# A minibinder against a glyoxalase-like domain-containing protein

The starting design is a 68-residue minibinder that meets its target, a glyoxalase-like domain-containing protein from a Gammaproteobacteria bacterium, mainly through a short strand and its third helix. All structures and binding outcomes here are computed predictions, not measurements.

Target sequence: MRALLGGILMLIRQVAVVAGDLVQADAALKALLGATHAYTDPGVGEFGLHNTVIATGHSFVEVVSPRLAQDPIPTAAGRMLERRGGDCGYMVLFQVDDLAPVRARVEAAGIRIIWETERPEVSAFHVHPKDVGGAIVSFDEMRPADDWVWAGPDWRAQRAAKTGDLRSCLIEVDDPSATAAVWAALLGTQVAYRGGLAVIIMDDGAEVRFSSATDHPPRGLIGFSLASRLPQQSISTVAEFCGVEVSIAAD

Starting design: MSQSINFEALADDGDDDGDDEKNQEYKRAVRDAQSLYQRAKSSGLLSEEELDRFLSDIYFYLIILFFR

The binder's N-terminal strand pairs with a target strand, with backbone hydrogen bonds running from S2, S4 and N6 to target E118, E116 and I114. Just beyond it, binder A9 and D12 engage target R112. On the binder's third helix, Y59 rests against target I114, W115 and H126, I63 meets target Y90 and I136, and F66 covers target H128, P129 and K130.

## The third helix and the paired strand

Round 1 applies D32E, F54S, D57E and F67L, yielding a much looser predicted binder. Beforehand, F67 at the end of the third helix lies against target P129, A135 and I136, and D57 grazes target V44, while binder D32 and F54 have no stable contact. The variant cannot be placed confidently, so the loss cannot be traced to any one mutation. The starting design stays.

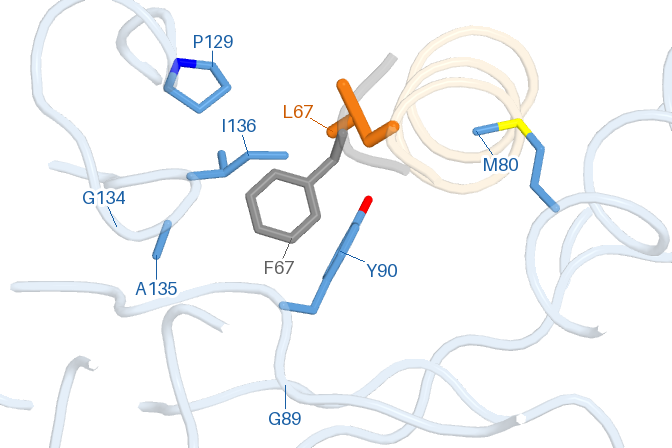
F67L overlaid on the earlier pose near target P129, A135 and I136, with the old side chain gray, the new one orange and target residues blue. Dashes in these pictures mark polar contacts in a single prediction; the text goes by what most predictions agree on, which may be fewer bonds.

Round 2 introduces Q3V in the strand, and the binder is now predicted to bind more readily. The glutamine hydrogen-bonds to target W115 and leans on W115 and T117, whereas valine only brushes this stretch. Elsewhere, binder S4 gains a hydrogen bond to target E116 and binder F60 settles against target W115 and H126, though binder N6 and D12 each lose a hydrogen bond. Valine's preference for strand conformations may outweigh the lost contacts. Q3V is carried forward.

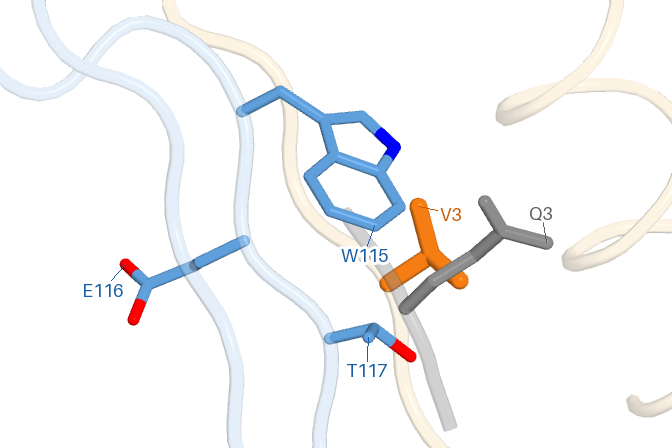
Q3V beside target W115, E116 and T117.

## The strand and the first helix

Round 3 combines S4Y and A9Y, and predicted affinity declines steeply from the running best. S4 had hydrogen-bonded to target E116, while A9, in the first helix, had touched target R112 and bonded through its backbone to target H128. No reliable pose emerges. A bulky ring may not fit at one or both sites, and the pair is dropped.

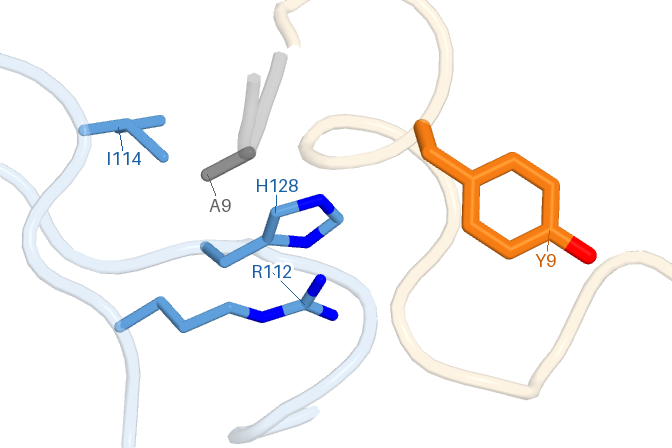
A9Y superimposed on the earlier pose, with target R112, I114 and H128.

In round 4, predicted affinity for the M1N and A9G variant goes down. M1 lies along target R119, which asparagine only skims. Glycine gives up alanine's contacts for a backbone hydrogen bond to target R112, and binder D12 loses its salt bridge to that arginine. Glycine may loosen the first helix, although its effect is not separated from that of M1N. Neither is kept.

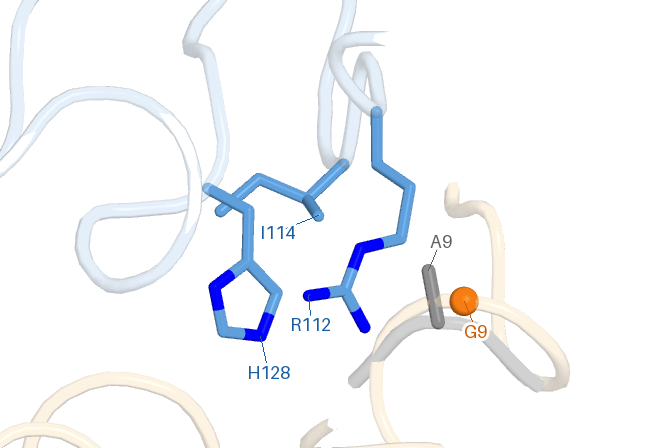
A9G next to target R112, I114 and H128.

## The C-terminus and the third helix

In round 5, R68Y appears neutral for predicted binding. The terminal arginine touches target R84. Tyrosine keeps that contact, adds a hydrogen bond to it and reaches target V18 and C88, while binder I64 loses touch with target V64. The added contacts bring no evident benefit, and R68 stays.

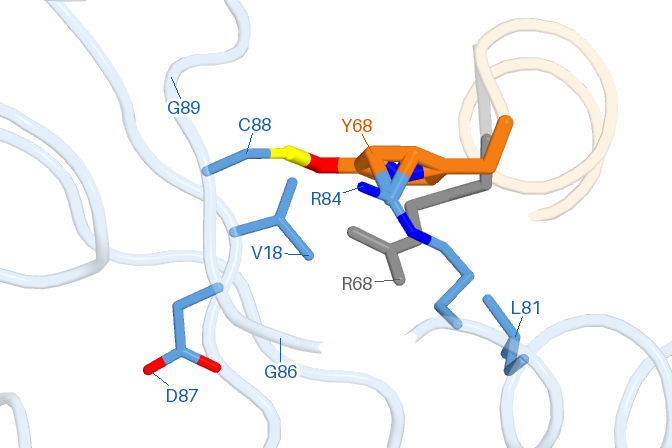
R68Y among target V18, R84 and C88.

Round 6 applies D13E, S56V, I58M and I63V, giving a looser predicted binder. Each position keeps its target partners: 13 and 56 remain at the fringes of K130 and W115, 58 stays on F47, and 63 stays on Y90 and I136. These contacts do not explain the decline, though among other shifts the S4 hydrogen bond and the F60 contact with target W115, both gained in round 2, disappear. The set is discarded.

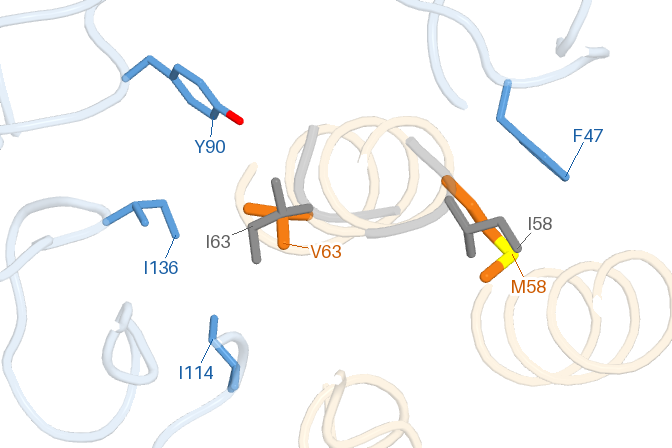
I63V and I58M with target F47, Y90, I114 and I136.

With E50Q, D57S, Y61F and F67L in round 7, the binder is expected to bind more readily. S57 stays against target F47 but lacks the aspartate's hydrogen bond to the backbone of target V44. Y61 had touched target F47, L49, I73 and A77, bonding to the A77 backbone, whereas F61 lies against target L49 and L81. L67 retains target Y90 and I136, and binder position 50 has no lasting contact either way.

Phenylalanine plausibly suits the two leucines, and removing negative charge may help near target E46, but no mutation is isolated. F67L, also present in round 1, is evidently tolerable in this combination. All four are carried forward.

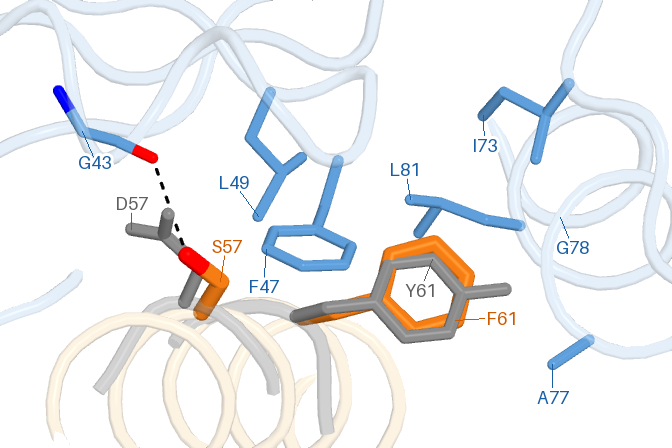
Y61F and D57S near target F47, L49, A77 and L81.

## The strand and the helix surface facing target M80 and R84

Round 8 pairs S4K with N6D, and computed affinity improves on the running best. Both positions keep their backbone pairing, with target E116 and I114 respectively. The lysine also lies along E116, where its opposite charge may help, although no salt bridge is seen. Farther away, binder L36 reaches target F47 and binder S57 bonds to the backbone of target V44. Both mutations are kept.

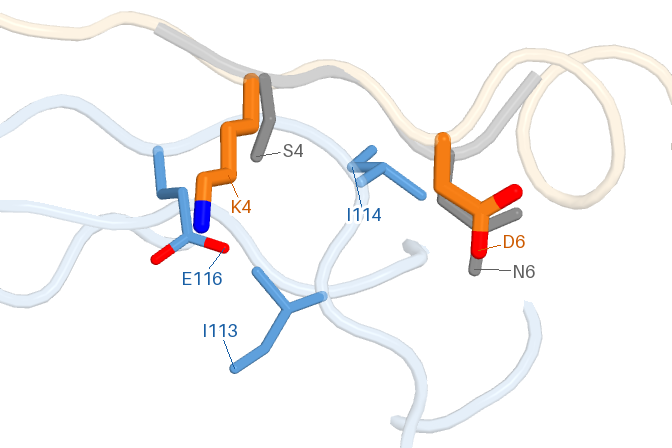
S4K and N6D alongside target I113, I114 and E116.

In round 9, predicted affinity for the G14Q and L65Y variant falls sharply. Binder loop position 14 makes no stable contact before or after. L65 fits against target M80 and L81 and bonds through its backbone to target R84, but tyrosine retains only M80. Binder K22 and E25 also lose contact with target R84 and M80, suggesting that the larger ring disturbs the second helix's seating. Neither mutation is retained.

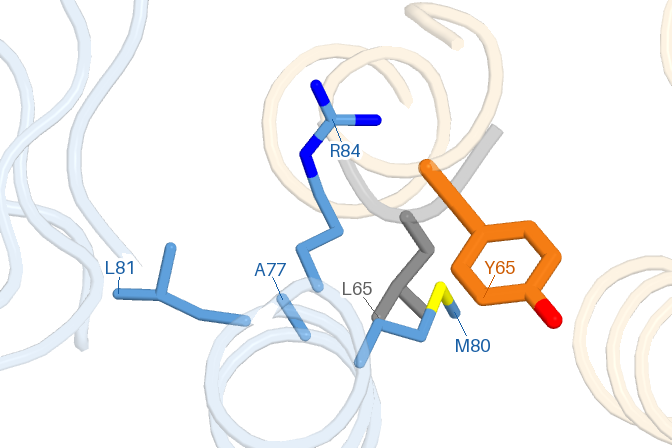
L65Y facing target A77, M80, L81 and R84.

In round 10, I5L and R68K appear to compromise predicted binding severely. Leucine still touches target W115. Lysine keeps the arginine's hydrogen bond to the backbone of target G86 and adds contacts with target L81 and C88. These local contacts do not account for the drop, but elsewhere binder R53 loses a salt bridge with target E46, and the L36 contact and S57 bond from round 8 vanish. The running best is unchanged.

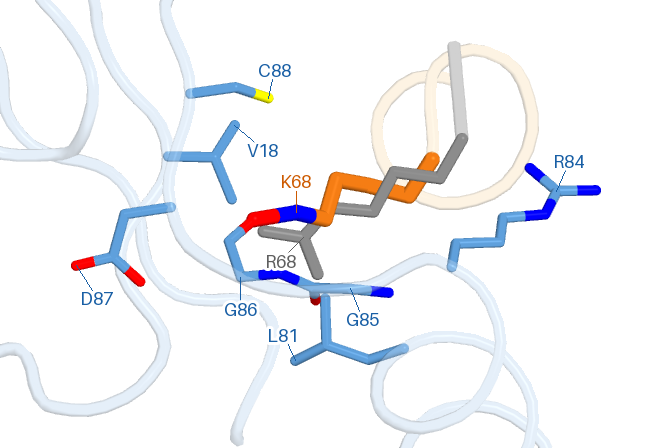
R68K with target L81, R84, G86 and C88.

## The target's E46 loop and W115 strand

Round 11 applies D13N and R53N, yielding a tighter predicted binder. Binder position 13 remains at the edge of target K130. R53 had rested on target G43 and E46, forming a salt bridge with the latter, and asparagine only grazes them. Binder F60 regains contact with target H126, but the contacts offer no clear reason for the gain. The salt bridge seems dispensable, and both mutations are carried forward.

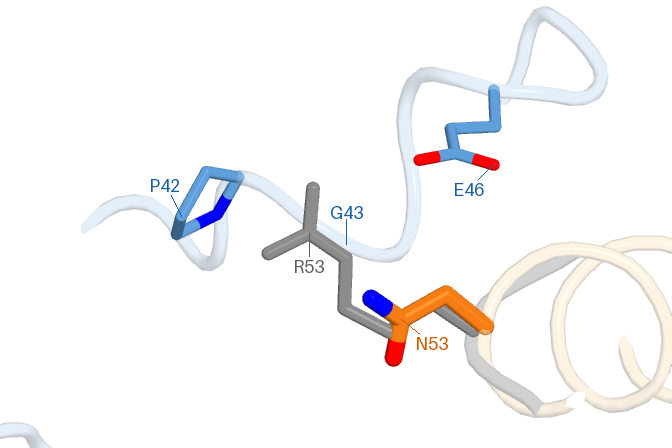
R53N beside target P42, G43 and E46.

Round 12 makes the single mutation I5E, and modelled affinity declines far below the running best. Isoleucine had lain against target W115, and the variant has no dependable pose. A charged side chain with less preference for strands probably suits neither the indole ring nor the backbone pairing. I5 stays.

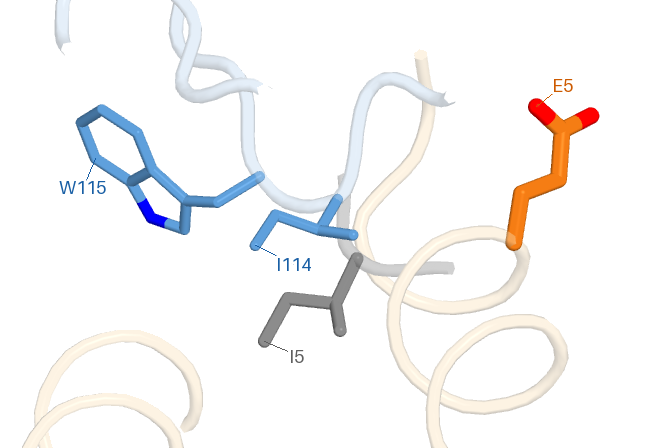
I5E overlaid on the earlier pose, next to target I114 and W115.

With V3L, F54Y, S57V and Y59H in round 13, the binder is predicted to bind much less readily. L3 sits more fully on target W115, Y54 adds target I73 to its F47 contact, and V57 trades a hydrogen bond to the backbone of target G43 for contacts with target V44 and L49. H59 still touches target I114 and W115 and bonds to target H126, but no longer rests against that histidine. Binder S56 and F60 both lose their hold on W115. Disruption around this tryptophan may outweigh the new contacts, and all four are dropped.

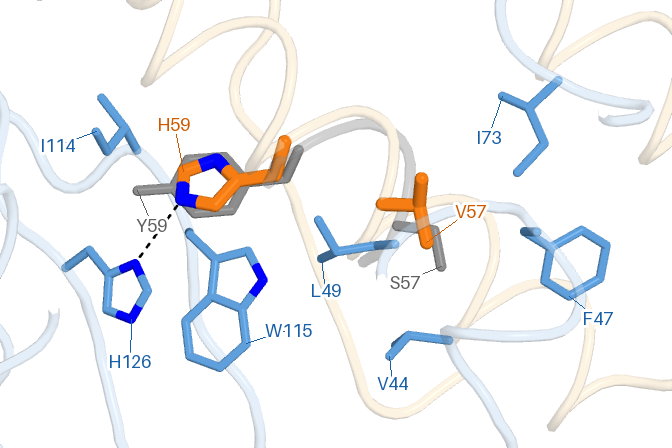
S57V and Y59H with target V44, F47, L49, I114, W115 and H126.

## The second helix

In round 14, predicted affinity for the R28A variant stays about the same. Neither side chain makes lasting contact with the target, which probably explains the indifference, although binder S57 gains a hydrogen bond to the backbone of target E46. R28 is retained.

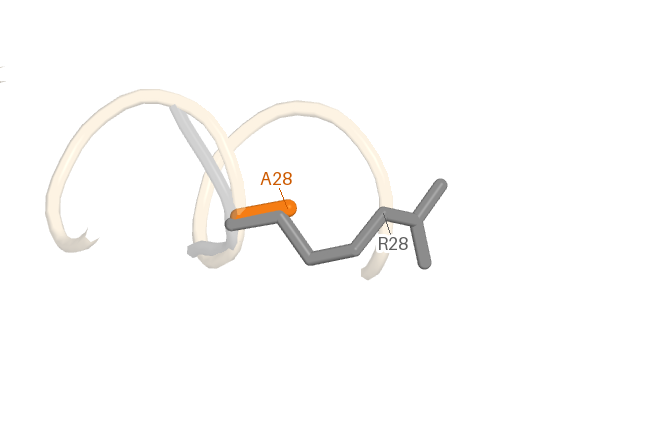
R28A, with no target residue near enough to draw.

## The surface around target I114 and W115

In round 15, Y59I appears to weaken predicted binding greatly. The tyrosine spans target I114, W115 and H126 and hydrogen-bonds to H126. Isoleucine has neither its reach nor its hydroxyl, and the variant cannot be positioned with confidence. This single mutation suggests that Y59 is an anchor, consistent with round 13. Y59 stays.

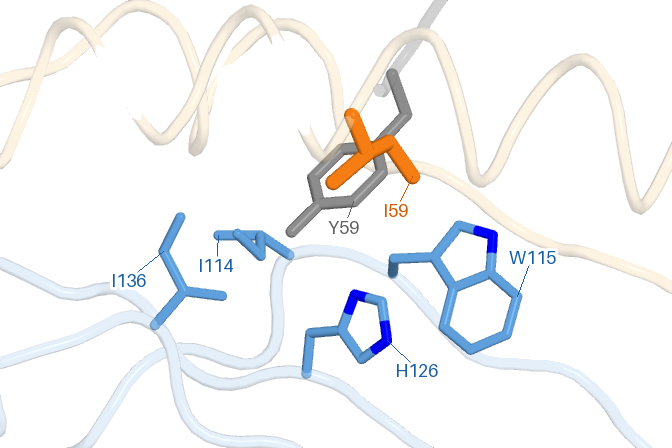
Y59I among target I114, W115, H126 and I136.

Round 16 applies M1P and I5V, giving a tighter predicted binder. Proline gives up methionine's contact with target R119, and valine only brushes target I114 and W115, where isoleucine had rested on the tryptophan. The contacts do not explain the improvement. Proline may restrain the terminus while the β-branched valine preserves the strand. Both are kept.

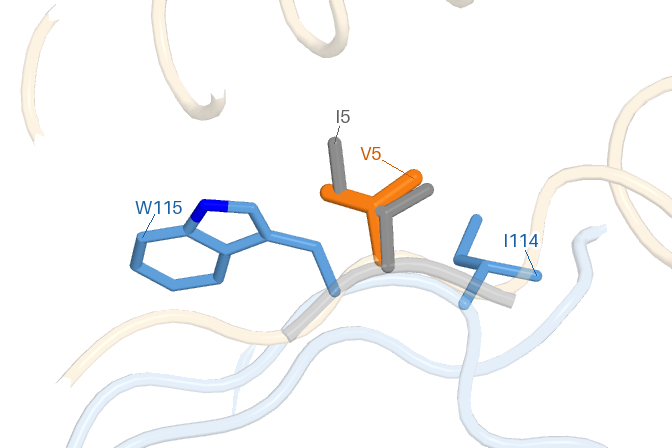
I5V beside target I114 and W115.

## The whole interface

The round 16 design is the overall best, with a confidently modelled interface and far better predicted binding than the start. It carries M1P, Q3V, S4K, I5V, N6D, D13N, E50Q, R53N, D57S, Y61F and F67L.

Final design: PSVKVDFEALADNGDDDGDDEKNQEYKRAVRDAQSLYQRAKSSGLLSEEQLDNFLSSIYFFLIILFLR

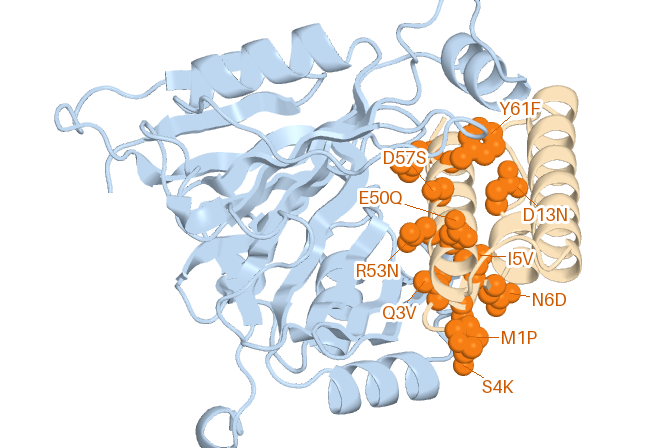
The final complex, with the target pale blue, the binder pale orange and side chains that differ from the start shown as orange spheres.

The predictions favor a binder strand whose positions 2, 4 and 6 pair with target E118, E116 and I114, with nonpolar, β-branched residues at 3 and 5. Beyond it, alanine at 9 and aspartate at 12 hold target R112 and H128.

On the third helix, they favor tyrosine at 59 against target I114, W115 and H126, within a broad hydrophobic surface. Binder F54, I58 and F61 meet target F47; binder I63, I64 and L67 gather around target Y90; binder L65 covers target M80 and L81; and binder F66 lies over target P129. At the rim, binder E25 forms salt bridges with target R83 and R84, while small, neutral polar residues serve at binder positions 53 and 57.

The clearest changes to avoid are glutamate at binder position 5 and isoleucine at 59. Tyrosine at 4, 9 or 65 and glycine at 9 are also suspect, though each appears only alongside another mutation. Extra contacts alone do not reliably improve predicted binding, which favors keeping the strand pairing and the Y59 anchor intact.